Side-chain swaps in a nanobody against a Methylocaldum marinum protein

The target was a conserved domain protein from Methylocaldum marinum: MIVFFAVFLLAGCSSKEKTTLKEALLAKFKDDSDLKDYKLDPETIADCVVSEIGNALPGFAGDPRRDQYFEAYTRFVNAKSPADAEKAVADYQHLFGSIKEARHAALSVTDHVMTCMGKGVAMAGDDKAEGN

The starting binder was a 115-residue nanobody: EVQLVESGGGLVQTGDSLRLSCAASGSLSSDVSMAWFRQAPGKQRELVARVRYDDRTKYADFAKVRFTISRDTAKQTVYLQMSSLRPEDTAVYYCAVIQDFRLYWGQGTQVTVSS

This is the structural model for those sequences.
Amino acid sequence: MIVFFAVFLLAGCSSKEKTTLKEALLAKFKDDSDLKDYKLDPETIADCVVSEIGNALPGFAGDPRRDQYFEAYTRFVNAKSPADAEKAVADYQHLFGSIKEARHAALSVTDHVMTCMGKGVAMAGDDKAEGN
Amino acid sequence: EVQLVESGGGLVQTGDSLRLSCAASGSLSSDVSMAWFRQAPGKQRELVARVRYDDRTKYADFAKVRFTISRDTAKQTVYLQMSSLRPEDTAVYYCAVIQDFRLYWGQGTQVTVSS
Repeated sequence: MIVFFAVFLLAGCSSKEKTTLKEALLAKFKDDSDLKDYKLDPETIADCVVSEIGNALPGFAGDPRRDQYFEAYTRFVNAKSPADAEKAVADYQHLFGSIKEARHAALSVTDHVMTCMGKGVAMAGDDKAEGN
Repeated sequence: EVQLVESGGGLVQTGDSLRLSCAASGSLSSDVSMAWFRQAPGKQRELVARVRYDDRTKYADFAKVRFTISRDTAKQTVYLQMSSLRPEDTAVYYCAVIQDFRLYWGQGTQVTVSS
């Protein structure tokens, strides 16, 4: 009973792993005075990054491997040094098919952050701009 | 620690061109993305263009035709070539980088386009 119920909870635990990733991202953004000066909500940016990562993952929304990917990305975000980041890449390389692909995934997080900040800024101005 | 310094702004007339430069100092990873944002008086800061570490680019709709972003990785410098400038392009232009999950902005360079 408990083991079978735990299996169903694991299938639904994608929101738990997403929440952990979001919290790790929020911790990175809390000291960003420029983000606050632009009046972008750190929570909105973190949600955007989690969504961008999720959209890049293989499989469908119910794929049980998605929780493991969110766990890997949380390790990439929480890395304390370049050496720690490389250890995280190595520990999770099996999810990405190779260490090269895992390293590319880890590096992509900063591009997702830039994309999300650009979307937040562009949405406020771009909907009303007539540049061409 | 990364510091960004924009240059190349100024007062120009409608139809003129300008080239903005942003030089990064300090330890900048070659794997970062660089972007230009702008902020017009009374408006929120908006993306103009972004260049990825692999040189792929993205532009705001107003910039797609008239502006070109490029980078010189060896000089740690990003450029924005602006052509056919309009009064609507009047803004402070900011260089931006994300490294180690921290957002770095330059101080900005003013571009003013007179009619």

The site was mostly helical. It took in target His104 to Ala122, where acidic Asp111 lay among nonpolar residues such as Leu107, Val113 and Met114, along with the following loop, Val77 and parts of the stretch from Leu25 to Tyr38.

Numbering runs sequentially along each chain and follows no antibody scheme. All structures and outcomes were computed, and none was confirmed by experiment. Each step was built on, and compared with, the best design so far, called the parent sequence.

Step 1. Versus the parent sequence, the variant with S33D and A35F in CDR1 and A96F in CDR3 was predicted to be the weaker binder. Neither design could be placed reliably on the target, so there were no contacts to explain it.

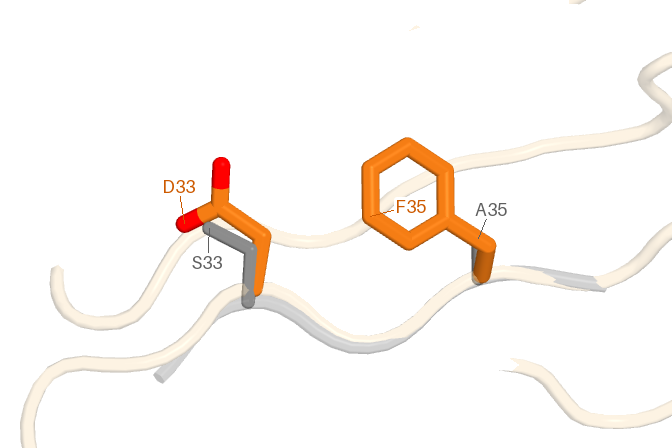
S33D and A35F are shown with the old binder laid onto the new pose, old side chains gray and new ones orange, and no target residue (blue in other close-ups) near enough to draw. In every panel, a dashed line is a polar contact in that particular model; the text goes by what most predictions agree on, which may be fewer bonds.

Step 2. Together, D31Y in CDR1, R52K in CDR2 and L103I in CDR3 hurt predicted binding. The pose remained uncertain, and no single swap could be blamed.

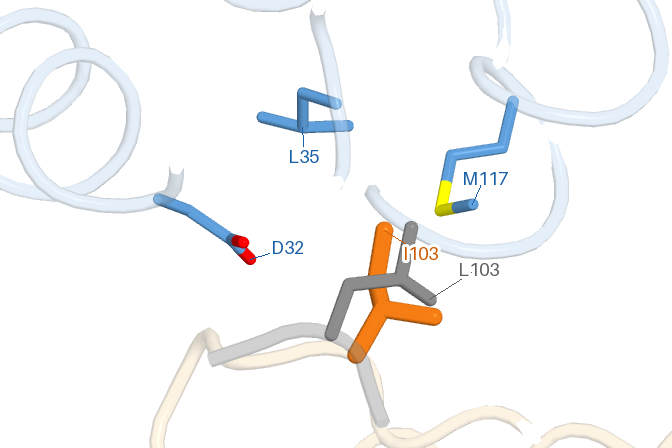
L103I is shown with target Asp32, Leu35 and Met117.

Step 3. F101D in CDR3 rendered the binder less potent in the prediction. A small acid replaced an aromatic ring, but without a dependable pose the loss could not be traced to a contact.

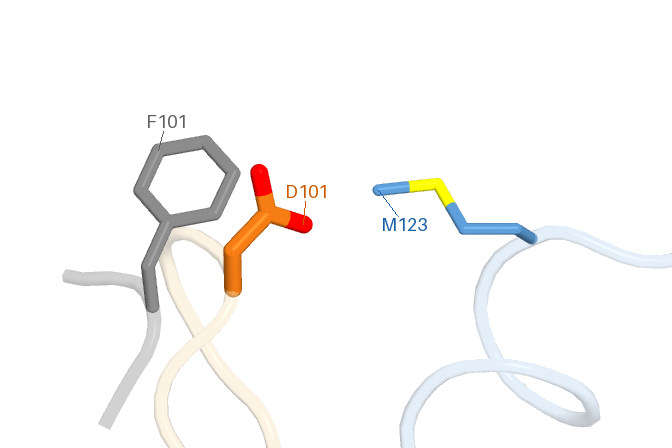
F101D is shown with target Met123, the old binder laid onto the new pose.

Step 4. Benchmarked against the parent sequence, R52K with F101V ranked lower for predicted binding. The pair kept a positive charge in CDR2 and shrank a hydrophobic side chain in CDR3, leaving the binding mode unresolved.

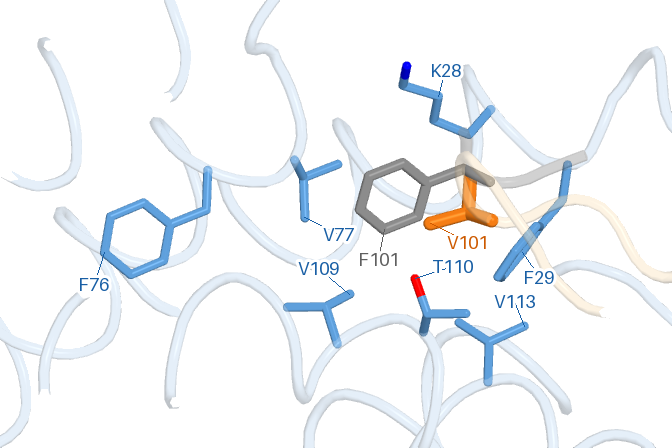
F101V is shown with target residues including Lys28, Phe29, Val109 and Val113.

Step 5. L103I alone was flagged for a possible loss of predicted affinity. It merely moved a side-chain branch in CDR3, and the uncertain pose offered no explanation. The starting design remained the parent sequence.

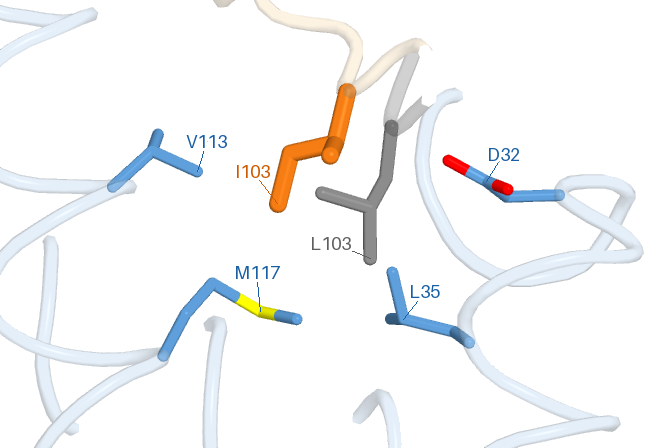
L103I is shown with target Asp32, Leu35, Val113 and Met117.

Step 6. Versus the parent sequence, the R52I variant was expected to be the stronger binder, and it was carried forward. A credible pose emerged, with Ile52 of CDR2 lying against target Asp111. Charge alone would have favored arginine beside an acid, so a compact, neutral side chain may simply have fitted better. Consistent with that, neither variant carrying lysine here had found a clear pose.

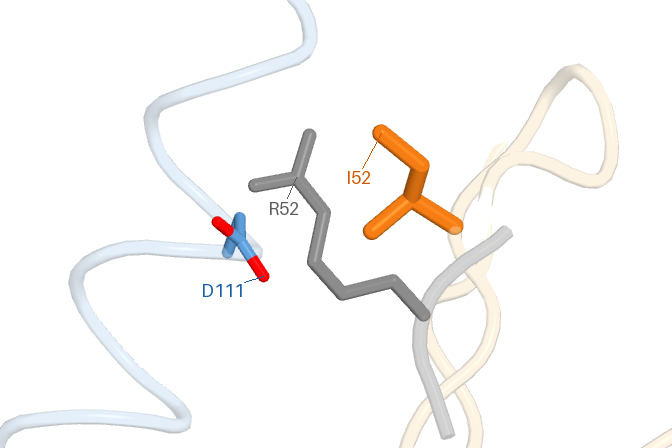
R52I is shown with target Asp111.

Step 7. Combining R50K in CDR2 with I98L and R102Y in CDR3 hurt predicted binding badly. Binder Arg50 had formed a salt bridge with target Asp111 and a hydrogen bond to Thr115. Binder Ile98 had rested on target Thr110, Val113 and Met114, while Arg102 only grazed the target's Asp31 to Ser33. The variant could not be placed with confidence. Lysine may have failed to reproduce arginine's two interactions, though that swap was not isolated.

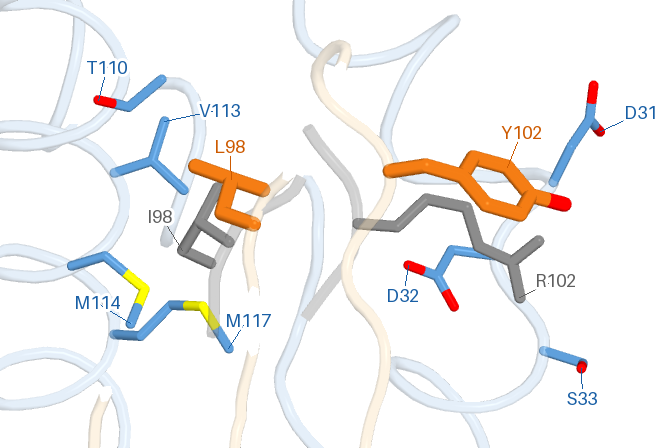
I98L and R102Y are shown with target residues including Asp32, Thr110, Val113 and Met114.

Step 8. S33R with I98L rendered the binder more potent in the prediction, and both were kept. Binder Ser33 had only brushed the target, whereas Arg33 lay against target Thr110 and Asp111, formed a salt bridge with the latter and hydrogen-bonded to the Leu107 backbone. Binder Leu98 kept isoleucine's partners.

Nearby, binder Arg50 and Lys58 gave up their salt bridges to target Asp111, with Arg50 bonding to its backbone instead. Binder Arg102 gained a salt bridge to target Asp32 and Gln44 reached target Asp126, while Phe101 left target Val77. The new arginine offered a tempting explanation, but the two swaps were not separated.

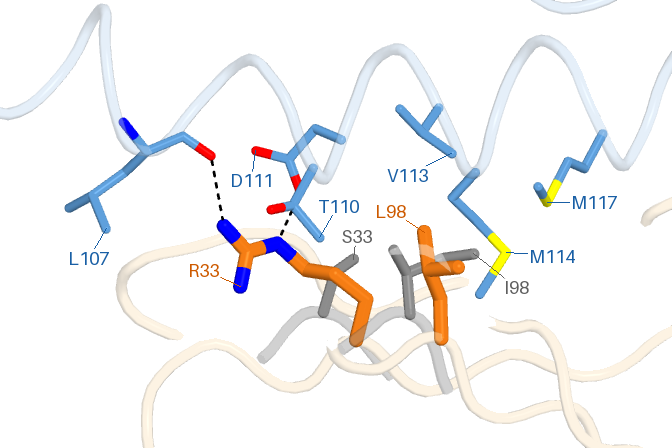
I98L and S33R are shown with target residues including Leu107, Asp111 and Met114.

Step 9. Against the parent sequence, the Y53I, F101L and Y104F variant ranked far lower for predicted binding. In CDR2, Tyr53 had covered target His104, Leu107 and Ser108. In CDR3, Phe101 had nestled among target Lys28, Phe29, Val109 and Val113, and Tyr104 had skimmed target Asp34. The pose became unreliable, perhaps because leucine filled that largely nonpolar patch less well than a ring, although the other swaps could have contributed.

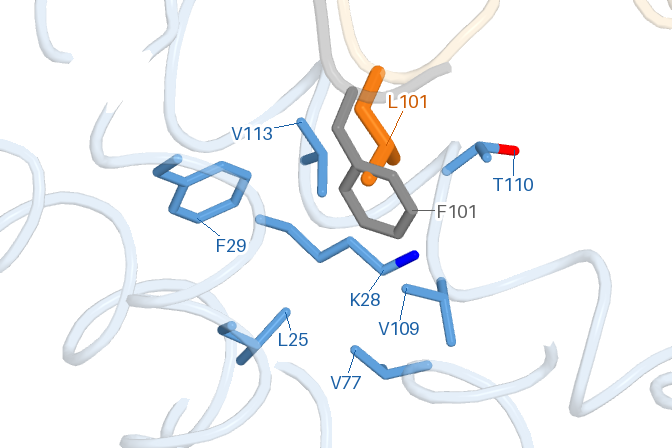
F101L is shown with target residues including Lys28, Phe29, Val109 and Val113.

Step 10. D31F with A35V, both in CDR1, was flagged for a possible large loss of predicted affinity. Binder Asp31 had scarcely reached target Thr110, while Ala35 sat against target Met114. The variant had no trustworthy pose, and added bulk at either position might have been responsible.

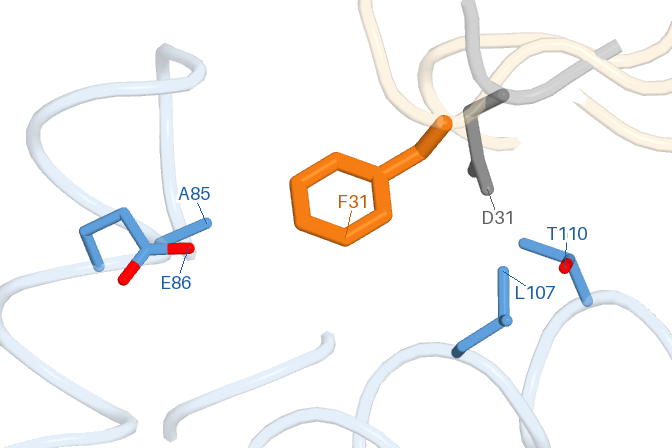
D31F is shown with target Ala85, Glu86, Leu107 and Thr110.

Step 11. Versus the parent sequence, L98M was predicted to give a much weaker binder. Methionine met the same target residues, Thr110, Val113 and Met114, and binder Phe37 gained contact with Met114. Binder Arg50 recovered its salt bridge to target Asp111 but lost its hydrogen bonds to that residue's backbone and to Thr115, and binder Gln44 left target Asp126. The longer, more flexible side chain may have disturbed the surrounding fit.

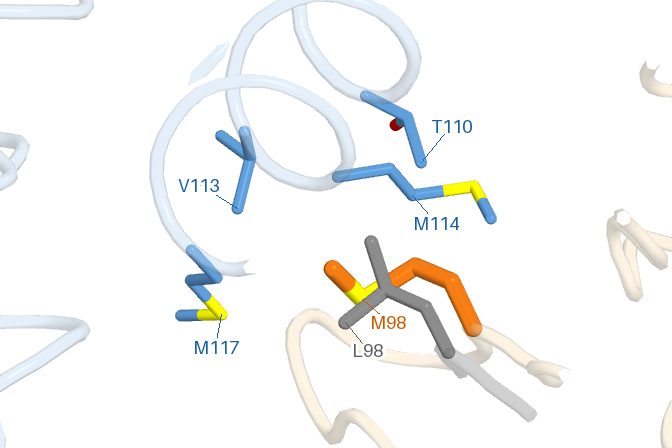
L98M is shown with target Thr110, Val113, Met114 and Met117.

Step 12. The R33W and A35T swaps in CDR1 hurt modelled binding severely. Binder Trp33 spread over target Leu107, Ser108, Thr110 and Asp111 without arginine's salt bridge or hydrogen bond, while Thr35, like alanine, touched target Met114. The pose shifted: binder Arg50 and Arg56 engaged target Asp111 and His104 respectively, but Ile52 and Tyr53 lost those same partners, and Gln44 lost target Asp126. Aromatic packing seemed a poor substitute for charge pairing, though crowding at position 35 was also possible.

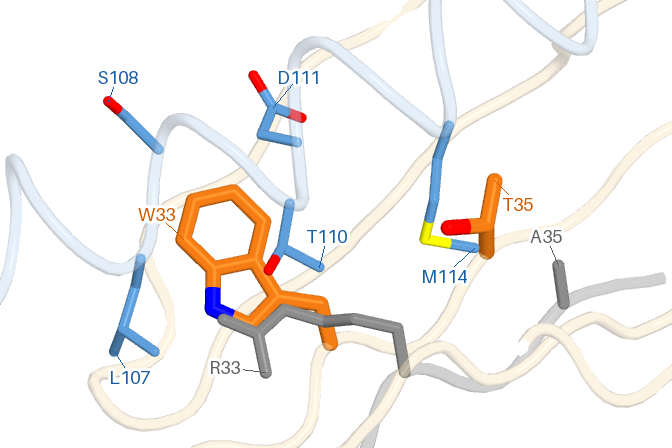
R33W and A35T are shown with target residues including Leu107, Asp111 and Met114.

Step 13. V32N in CDR1 rendered the binder far more potent in the prediction, and it joined the parent sequence. Neither valine nor asparagine touched the target consistently, although framework Phe37 gained packing against target Met114. Direct contacts did not explain so large a gain; an effect on the shape of CDR1 was one possibility.

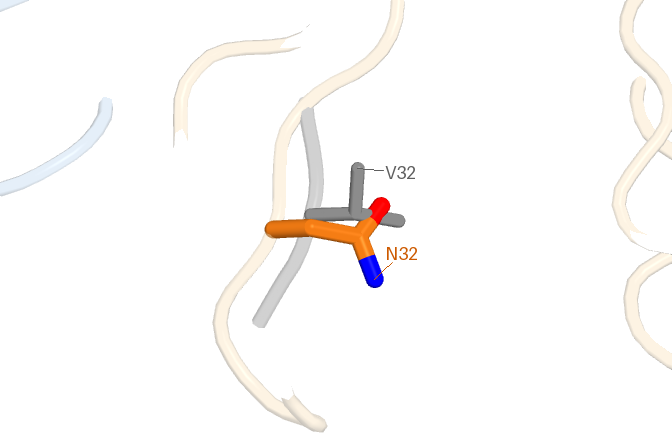
V32N is shown with no target residue near enough to draw.

Step 14. Benchmarked against the parent sequence, Y53I with Y104H ranked about equally for predicted binding and was not kept. Binder Ile53 retained target His104 and Leu107 and its backbone hydrogen bond to Asp111, trading packing on Ser108 for Asp111. The binder's His104, like tyrosine, only grazed target Asp34. Binder Asp31 picked up target Leu107, and Gln44 lost target Asp126. Neither tyrosine seemed essential, which deepened the suspicion on F101L in step 9.

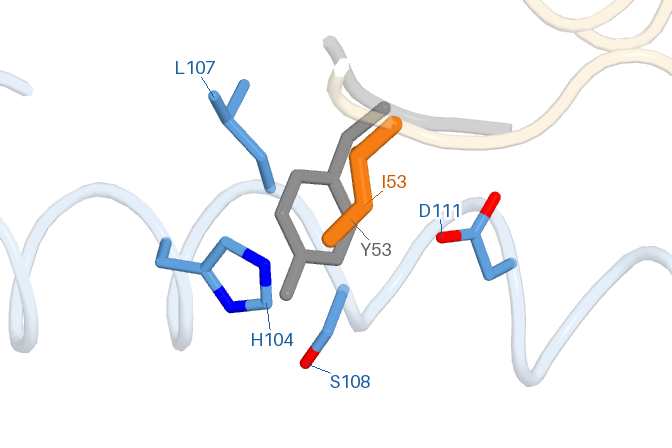
Y53I is shown with target His104, Leu107, Ser108 and Asp111.

Step 15. Y53L, L103K and Y104W together were flagged for a possible steep drop in predicted affinity. The two tyrosines had held the contacts already described, and binder Leu103 had lain against target Met114 and Met117. No reliable pose survived. Putting a charge against two methionines was a plausible cause, though the bulky tryptophan could also have mattered.

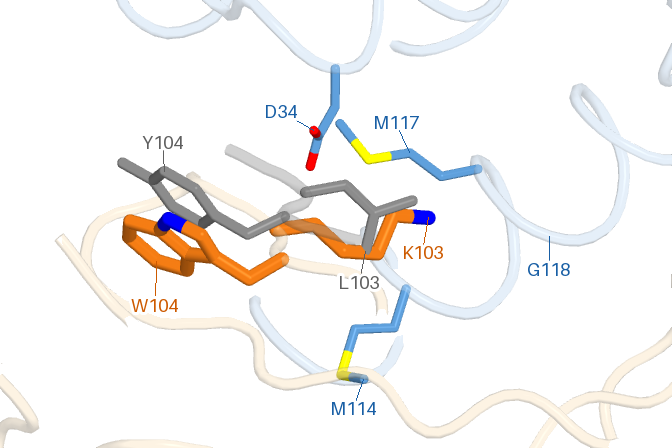
L103K and Y104W are shown with target Asp34, Met114, Met117 and Gly118.

Step 16. Versus the parent sequence, D54E in CDR2 was expected to give the weaker binder. Both acids hydrogen-bonded to target His104, so the contacts did not explain the loss. The longer side chain may have been harder to hold in place.

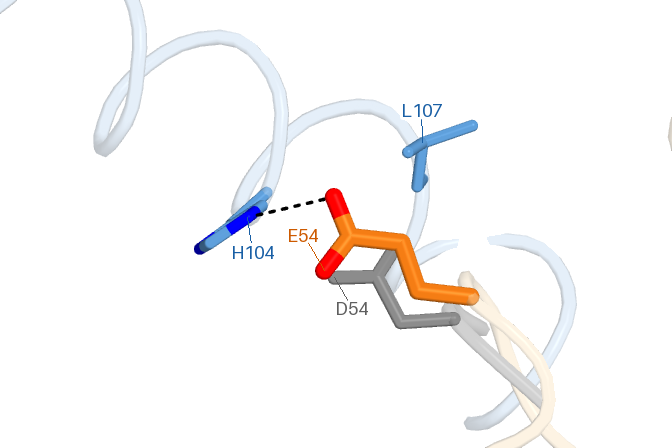
D54E is shown with target His104 and Leu107.

Step 17. The D54G swap was roughly neutral for predicted binding and was not adopted. Glycine gave up the hydrogen bond to target His104, while binder Gln44 lost target Asp126 and Arg102 lost its salt bridge to target Asp32. These contacts apparently counted for little, and position 54 tolerated losing its side chain better than lengthening it.

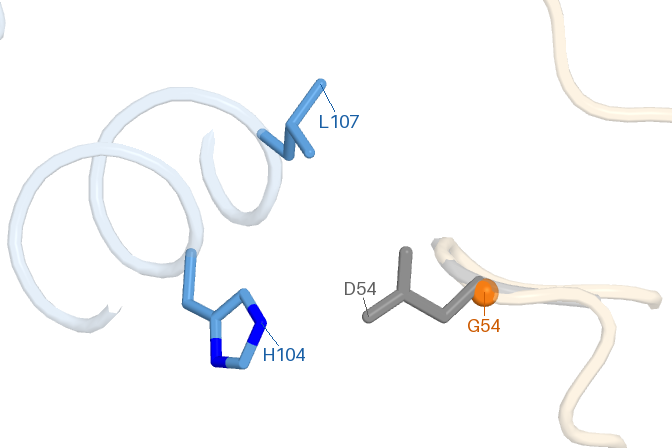
D54G is shown with target His104 and Leu107.

Step 18. D31N, Y53L and Y104H together rendered the binder more potent in the prediction, and all were kept. Binder Asn31 preserved the hydrogen bond that aspartate by then made to target Thr110 and added packing against Leu107. Binder Leu53 kept tyrosine's contacts, the binder's His104 had no lasting partner, and Gln44 lost target Asp126. A neutral amide may have suited the nonpolar neighbor better than an acid, but the credit belonged to the set.

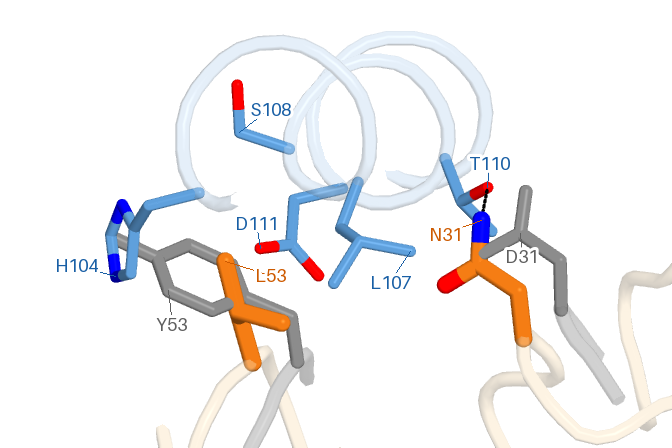
Y53L and D31N are shown with target His104, Leu107, Ser108, Thr110 and Asp111.

The best design came from step 18 and carried D31N, V32N, S33R, R52I, Y53L, I98L and Y104H. It had a confidently modelled interface and far better predicted binding than the start. Its sequence was: EVQLVESGGGLVQTGDSLRLSCAASGSLSSNNRMAWFRQAPGKQRELVARVILDDRTKYADFAKVRFTISRDTAKQTVYLQMSSLRPEDTAVYYCAVLQDFRLHWGQGTQVTVSS

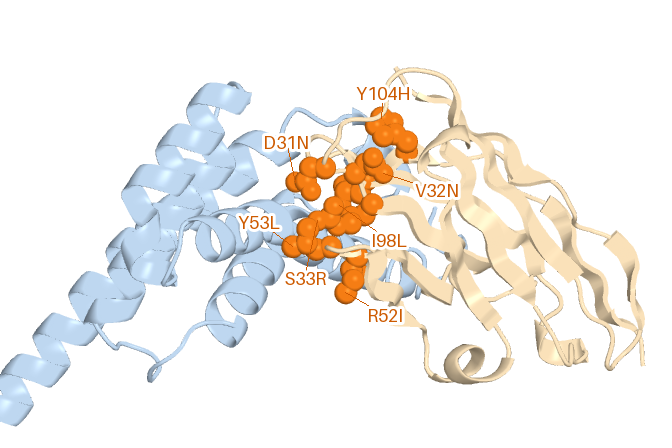
The whole final complex is shown with the target pale blue, the binder pale orange and side chains that differ from the start as orange spheres.

The predictions favored a binder that surrounded target Asp111, with Arg33 supplying a salt bridge, Arg50 hydrogen bonds and Ile52 compact packing. Beside this they favored hydrophobic CDR3 side chains: Leu98 on target Val113 and Met114, Phe101 among target Phe29, Val77, Val109 and Val113, and Leu103 on target Met114 and Met117. Binder Asn31 and Leu53 covered target Leu107, and Asn32 was strongly preferred despite having no steady partner. The unedited framework extended the interface, with Phe37 on target Met114, Gly118 and Val121, Gln44 and Arg45 at target Ala122, and Trp105 on target Tyr38.

As single swaps, the predictions disfavored methionine at binder position 98 and glutamate at 54 and, before a pose was established, aspartate at 101 and isoleucine at 103. Less certainly, because the swaps came in groups, they argued against replacing Arg33 or Arg50, enlarging Ala35, shrinking Phe101 or putting a charge at 103.